# A nanobody against the loops and strands of ComGF

ComGF is a competence protein from Lactococcus. The target sequence, which may represent a single domain, is: MVIFALTKFLRTQFIFQSSNTDTDWQIFCEQMRAELQEDKLIKVEDNFLYVSGDKTIRYGFMGSDFRKTDGQGKGYQPMLYHLQSAKISENDKLVKITVNFQKGGTREFLYLFLEKNG

The binder is a nanobody of 120 residues, with this starting sequence: EVQLVESGGGLVQAGGSLRLSCAASGFTVSSAQSYWYRQAPGKEREWVAAIFADGSTNYADSVKGRFTISRDNSKNTVYLQMNSLKPEDTAVYYCNVEIFITPNYYEPYWGQGTQVTVSS

Backbone model:
Amino acid sequence: MVIFALTKFLRTQFIFQSSNTDTDWQIFCEQMRAELQEDKLIKVEDNFLYVSGDKTIRYGFMGSDFRKTDGQGKGYQPMLYHLQSAKISENDKLVKITVNFQKGGTREFLYLFLEKNG
Amino acid sequence: EVQLVESGGGLVQAGGSLRLSCAASGFTVSSAQSYWYRQAPGKEREWVAAIFADGSTNYADSVKGRFTISRDNSKNTVYLQMNSLKPEDTAVYYCNVEIFITPNYYEPYWGQGTQVTVSS
């Protein structure tokens, strides 16, 4: 109960102190964690993250957004807008996504893929 | 049939300029999102520049101020003007376009690339 109240308060203060960029970033991080927890890491290649769920999913920066596509780059599901750049790297199943917003600076997301053994 | 043909690459000395062309057929460049990527030997492919359907642009930090992406709708061609070239700009440059099938669904197409070599 206290944790929920404190979390709501901190999120409200963050919105008042930050532009829409920080709100968009928090939503992106929550969406990424929810999606990646169901997936197995395939690779990080050419600044794209490939994961295996029901089908191969690709995430990455193109032009000015960070988007989700199939493994061949088809489709278009934007997840984060107004980017200057983004970088994806991987080391020992730890994926790092760094974005540089056109306005609002740099943010970093980390996700560790765990073994999925039966 | 969608085709992209890059041209304009070559050997140039540092400080020089080149203009790359990406001639498109099978679609109209004014209604697509167009990109330049490059790949140096032993490195991953990296994004260089974008021009969007509305004509706005974006650039990688490493080329901003030196490279300019543009298009000529009458020639159905996307360009990359590269000025103040450095040896680290040496790479194969790829034209890439996204053609929308619906407003929220794009299909990507790639050219075969053109070599740019910048000597010191």

Numbering runs sequentially along each chain and follows no antibody convention. Every structure and binding outcome described here is computed, not measured.

The site on ComGF combines strand residues, including Glu45, Phe61, Arg67 and Gln84, with loops at Asp46, Met62 to Ser64, and Gln72 to Tyr76. The nanobody meets it with framework residues and all three complementarity-determining regions (CDRs). Each candidate is made from the running best, initially the starting design, and compared with it.

## CDR1 and CDR2 around the target's Gly63 and Arg67

The computed verdict on F52R is strongly detrimental. The binder's Phe52, in CDR2, lies against the target's Gly63 and Ser64, whereas the arginine variant cannot be placed reliably on the target. Such small residues leave the loop's backbone exposed, and a flat ring probably covers it better than a flexible, charged chain.

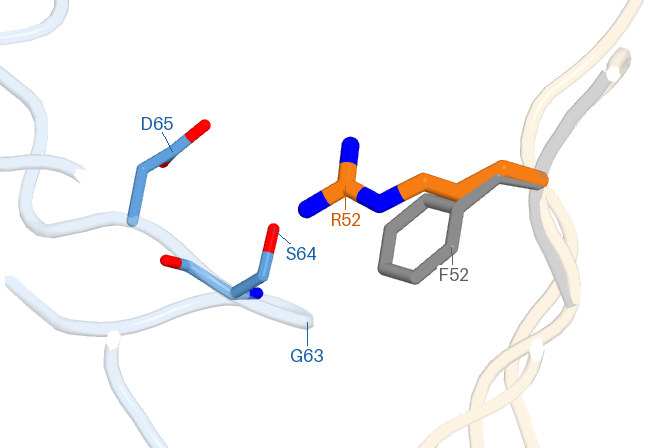
F52R laid onto the earlier pose, with the old side chain gray, the new one orange, and the target's Gly63, Ser64 and Asp65 blue. Dashes in these pictures mark polar contacts in a single prediction; the text counts only contacts that most of the models share.

The Y35R variant's affinity is estimated to be far lower than that of the running best. Tyr35, in the binder's CDR1, rests on the target's Met62 and Gly63, and with arginine no dependable binding mode emerges. The mutation takes a ring away from methionine and may also bring positive charge too near the target's Arg67.

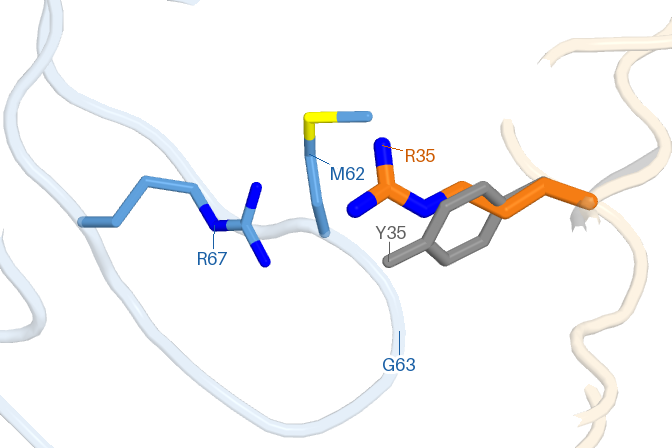
Y35R laid onto the earlier pose, beside the target's Met62, Gly63 and Arg67.

For A50N, the predicted outcome is a large loss. The binder's Ala50, in CDR2, only grazes the target's Gly63, yet asparagine leaves the whole docking uncertain. There may be too little room here for a larger, polar group.

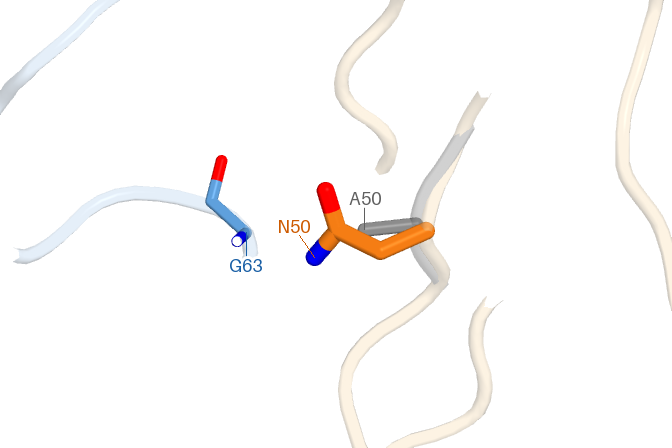
A50N superimposed on the earlier pose, near the target's Gly63.

If we introduce Q33Y, we can expect much looser binding. Gln33, in the binder's CDR1, makes marginal contact with the target's Arg67, and the tyrosine variant has no convincing placement. A bulky ring is perhaps hard to accommodate at this edge.

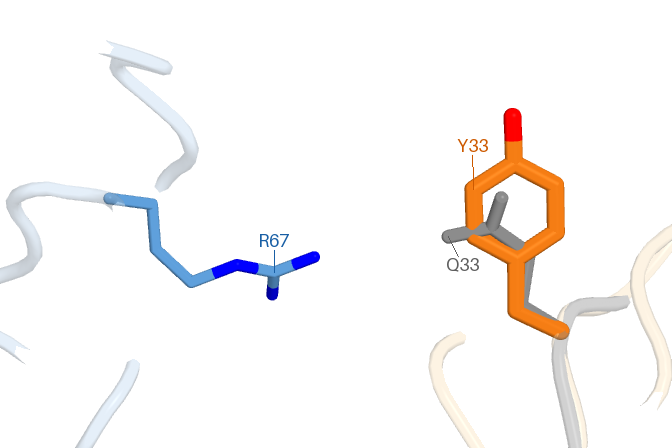
Q33Y superimposed on the earlier pose, near the target's Arg67.

## CDR3 and CDR1 along the target's Arg67 to Tyr76

The P108V candidate is predicted to be highly detrimental. The binder's Pro108, in CDR3, sits against the target's Gly73 and Lys74, while valine yields no trustworthy complex. Both are nonpolar and similar in size, which suggests that proline's ring shape or its restraint on the backbone matters.

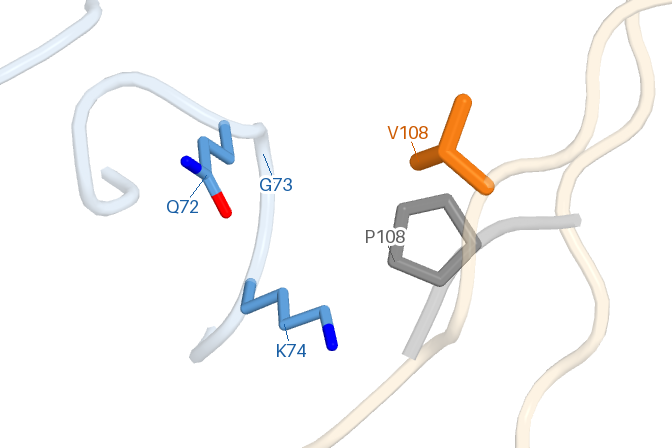
P108V with the target's Gln72, Gly73 and Lys74.

The Q33N variant's estimated affinity is higher than that of the running best. Shortening this binder side chain by one methylene removes its glancing contact with the target's Arg67 and leaves no persistent contact in its place. The contacts do not explain the gain. Q33N is carried forward.

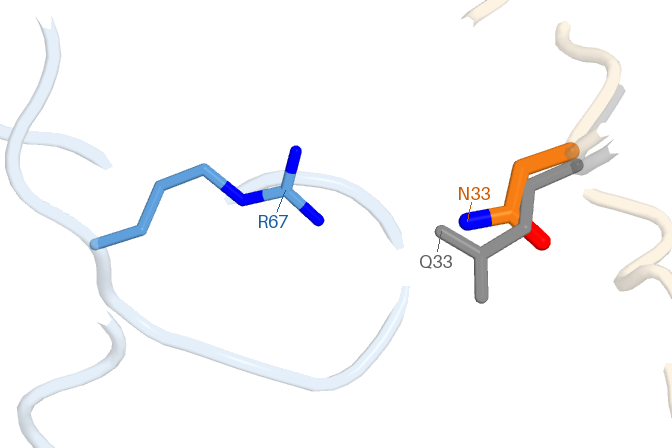
Q33N with the target's Arg67.

With the Q33N design as the point of comparison, the modelled outcome for N104D is a wash. In the binder's CDR3, Asn104 and Asp104 make the same backbone-to-backbone hydrogen bond with the target's Tyr76, a bond that needs no particular side chain. The running best is unchanged.

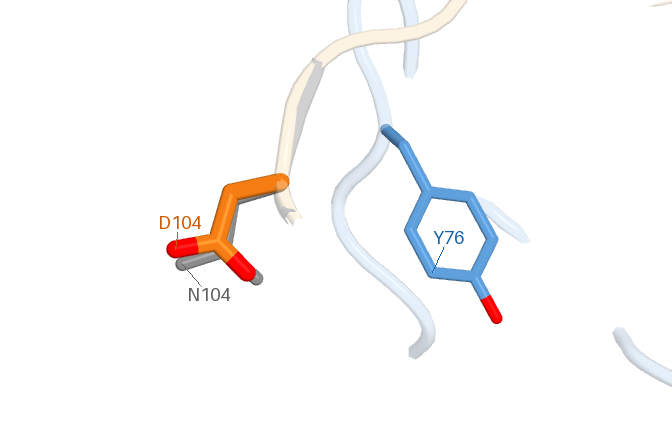
N104D with the target's Tyr76.

## CDR2 over the target's Gly63 and Ser64

If we add F52R to the Q33N design, predicted binding becomes far looser. The binder's Phe52 still covers the target's Gly63 and Ser64, and arginine again leaves the complex poorly defined. The change in CDR1 appears not to lessen the need for this ring.

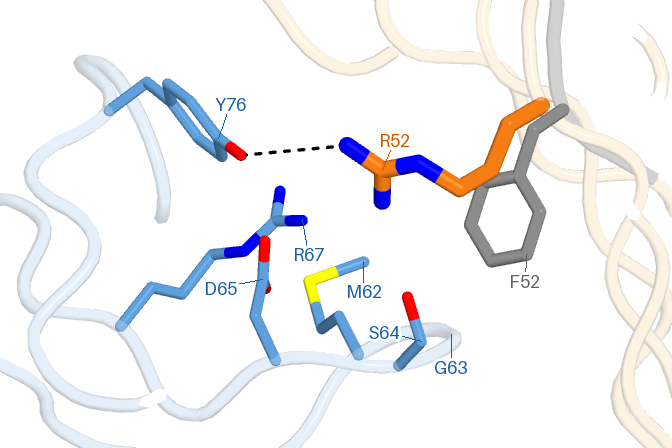
F52R with the target's Met62 to Asp65, Arg67 and Tyr76.

The computed verdict on F52D is severely detrimental. Aspartate replaces the same ring over the target's Gly63 and Ser64, and no reliable arrangement results. Since both charges fare badly, the likely trouble is lost ring packing, perhaps compounded by the cost of shielding a charge from water.

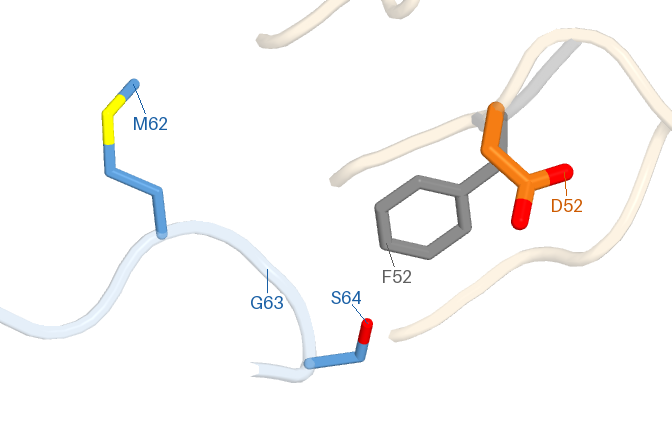
F52D laid onto the earlier pose, beside the target's Met62, Gly63 and Ser64.

## The surfaces at the target's Tyr76 and Met62

The Y106A variant's affinity is estimated to exceed that of the running best. The binder's Tyr106, in CDR3, leans on the target's Tyr76 and forms a backbone-to-backbone hydrogen bond with its Gly75. Alanine keeps that bond and gives up the ring contact, while the binder's Phe100 now settles against Tyr76. Removing one ring plausibly lets another fit better. Y106A joins Q33N in the running best.

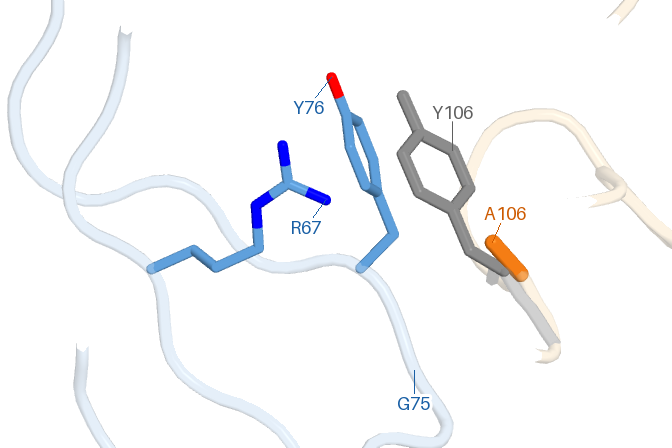
Y106A with the target's Arg67, Gly75 and Tyr76.

Against this double mutant, the predicted outcome for Y35R is a heavy loss. The binder's Tyr35 now rests on the target's Met62 alone, and arginine once more makes the docking unreliable. The pairing of ring and methionine seems to remain important.

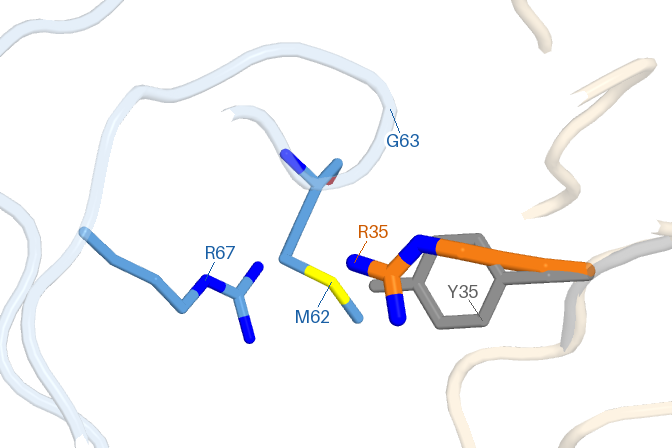
Y35R overlaid on the earlier pose, with the target's Met62, Gly63 and Arg67.

If we introduce N104D into the double mutant, we can expect tighter binding. The binder's residue 104 only brushes the target's Tyr76, before and after, so the contacts offer no explanation. A negative charge might suit the target's Lys74 or Arg67 at a distance, but the same mutation made little difference before Y106A, so any benefit seems to depend on context. N104D is carried forward with Q33N and Y106A.

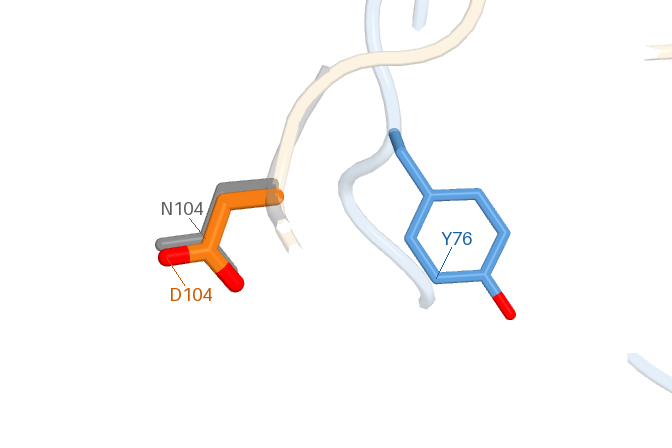
N104D beside the target's Tyr76.

The F100V candidate is computed to be strongly detrimental. Phe100, in the binder's CDR3, lies against the target's Tyr76, whereas valine holds no lasting contact. Elsewhere, the binder's Asp104 gains a backbone hydrogen bond with Tyr76 and its Glu107 a salt bridge with the target's Lys74, while its Lys64 loses a hydrogen bond to the target's Gln84. The new polar contacts apparently cannot make up for these losses.

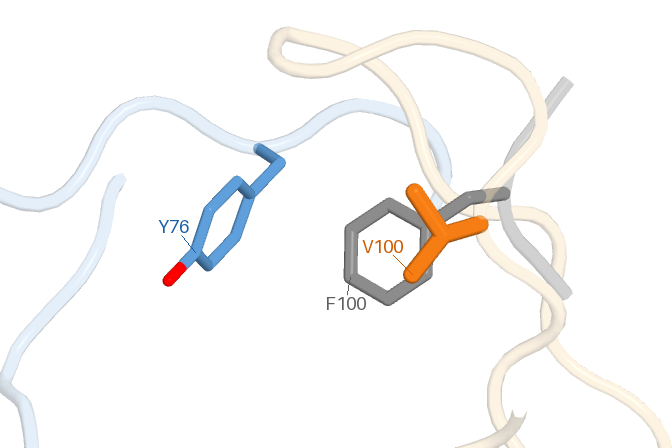
F100V with the target's Tyr76.

## The CDR1 and CDR2 face

The F52N variant's estimated affinity is lower than that of the running best. Where the binder's Phe52 covers the target's Gly63 and Ser64, asparagine merely skims Ser64, although the binder's Tyr35 regains contact with Gly63. A neutral amide seems less disruptive than the charged replacements, but still a poor substitute for the ring.

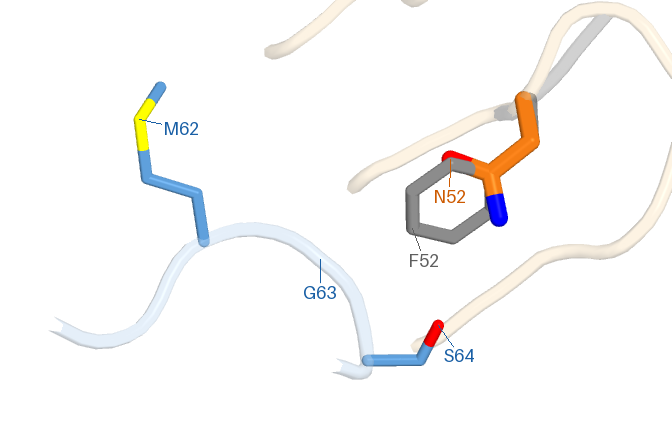
F52N with the target's Met62, Gly63 and Ser64.

For Y35L, the modelled outcome is a large loss. Replacing the binder's Tyr35, which lies on the target's Met62, leaves no credible docked structure. Leucine is hydrophobic, so nonpolar character alone appears insufficient; tyrosine's flat shape, reach or hydroxyl may be needed.

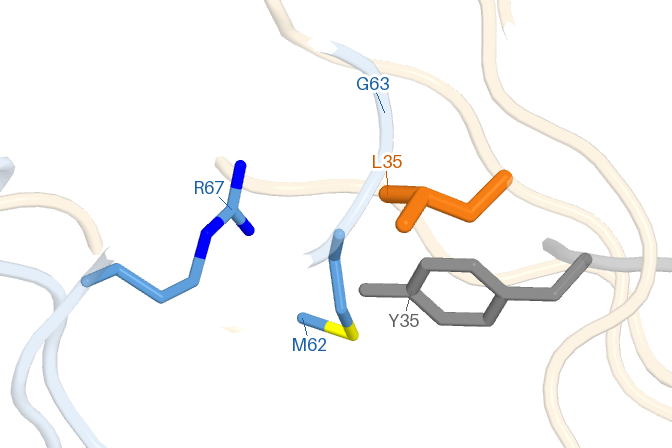
Y35L with the target's Met62, Gly63 and Arg67.

If we introduce Y35K, the prediction is much looser binding. The binder loses its ring against the target's Met62, and its position on the target becomes uncertain. Repulsion from the target's Arg67 could contribute, but loss of tyrosine itself is the simplest reading that covers arginine, leucine and lysine.

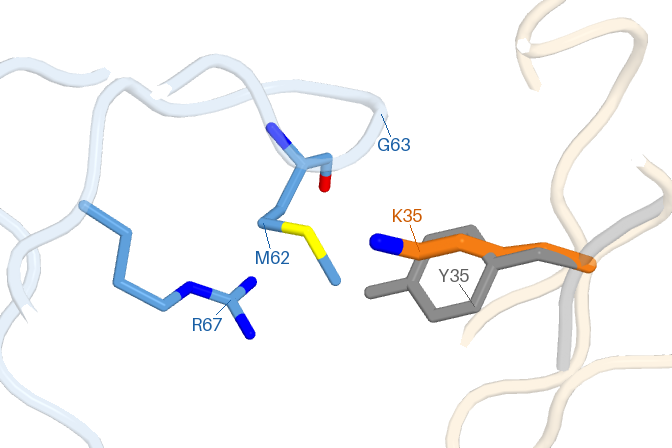
Y35K overlaid on the earlier pose, with the target's Met62, Gly63 and Arg67.

The Y59M mutation is predicted to be inconsequential. The binder's residue 59, in CDR2, hydrogen-bonds to the target's Gln84 through its backbone whether it is tyrosine or methionine, which probably explains the tolerance. The running best keeps Tyr59.

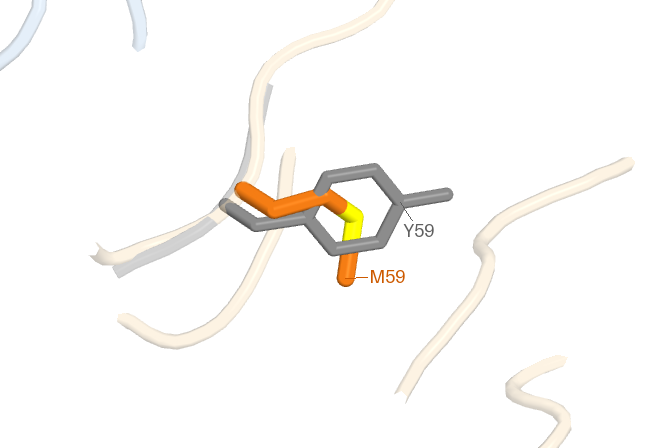
Y59M, with no target residue close enough to be drawn.

The N33I variant's affinity is estimated to fall below that of the running best. In this background the binder's Asn33 lightly touches the target's Arg67 and Tyr76, while isoleucine makes no sustained contact. The binder's Tyr35 gains contact with the target's Gly63 as its Trp47 loses it. The binder also loses Asn58's hydrogen bond to the target's Leu83 backbone and Glu107's contact with the target's Lys74. A branched, nonpolar residue here may shift how the whole face sits.

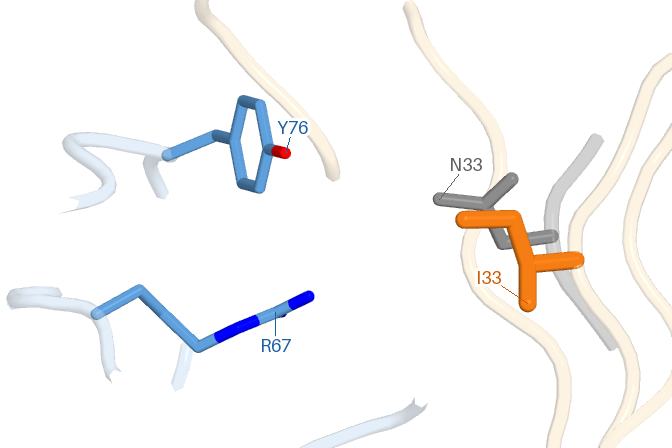
N33I with the target's Arg67 and Tyr76.

## The interface as a whole

The best design overall is Q33N+N104D+Y106A, predicted to bind far better than the starting design, with a confidently modelled interface. Its sequence is: EVQLVESGGGLVQAGGSLRLSCAASGFTVSSANSYWYRQAPGKEREWVAAIFADGSTNYADSVKGRFTISRDNSKNTVYLQMNSLKPEDTAVYYCNVEIFITPDYAEPYWGQGTQVTVSS

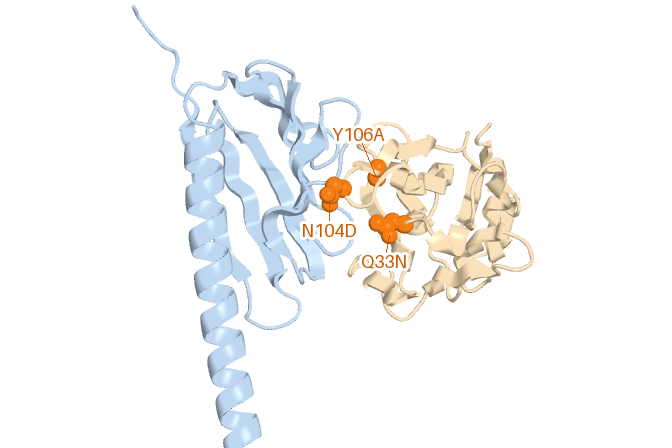
The whole final complex, with the target pale blue, the binder pale orange, and the Q33N+N104D+Y106A side chains as orange spheres.

The predictions favor aromatic binder side chains against the target's loops: Tyr35 on Met62, Phe52 over Gly63 and Ser64, and Phe100 on Tyr76. They also favor the binder's Pro108 against the target's Gly73 and Lys74. Around these, the preferred binder residues are compact: alanine at 50 and 106, asparagine at 33 and, once Ala106 is present, aspartate at 104. Position 59, which bonds through its backbone, accepts methionine as well as tyrosine.

Other modelled contacts come from positions that no candidate mutates, so their importance is untested. The binder's Glu98 forms a salt bridge with the target's Arg67, and its Asn58 and Lys64 hydrogen-bond to the target's Gln84. Its Trp47 covers the target's Phe61 and Gly63, its Tyr105 lies along the target's Lys74 and Gly75, and its Glu44 and Arg45 meet the target's Asp46.

On the binder, the predictions weigh against charged or small polar residues at 52, basic residues or leucine at 35, valine at 100 or 108, asparagine at 50, and tyrosine or isoleucine at 33. Overall, they favor a few well-placed rings with compact neighbors that leave them room.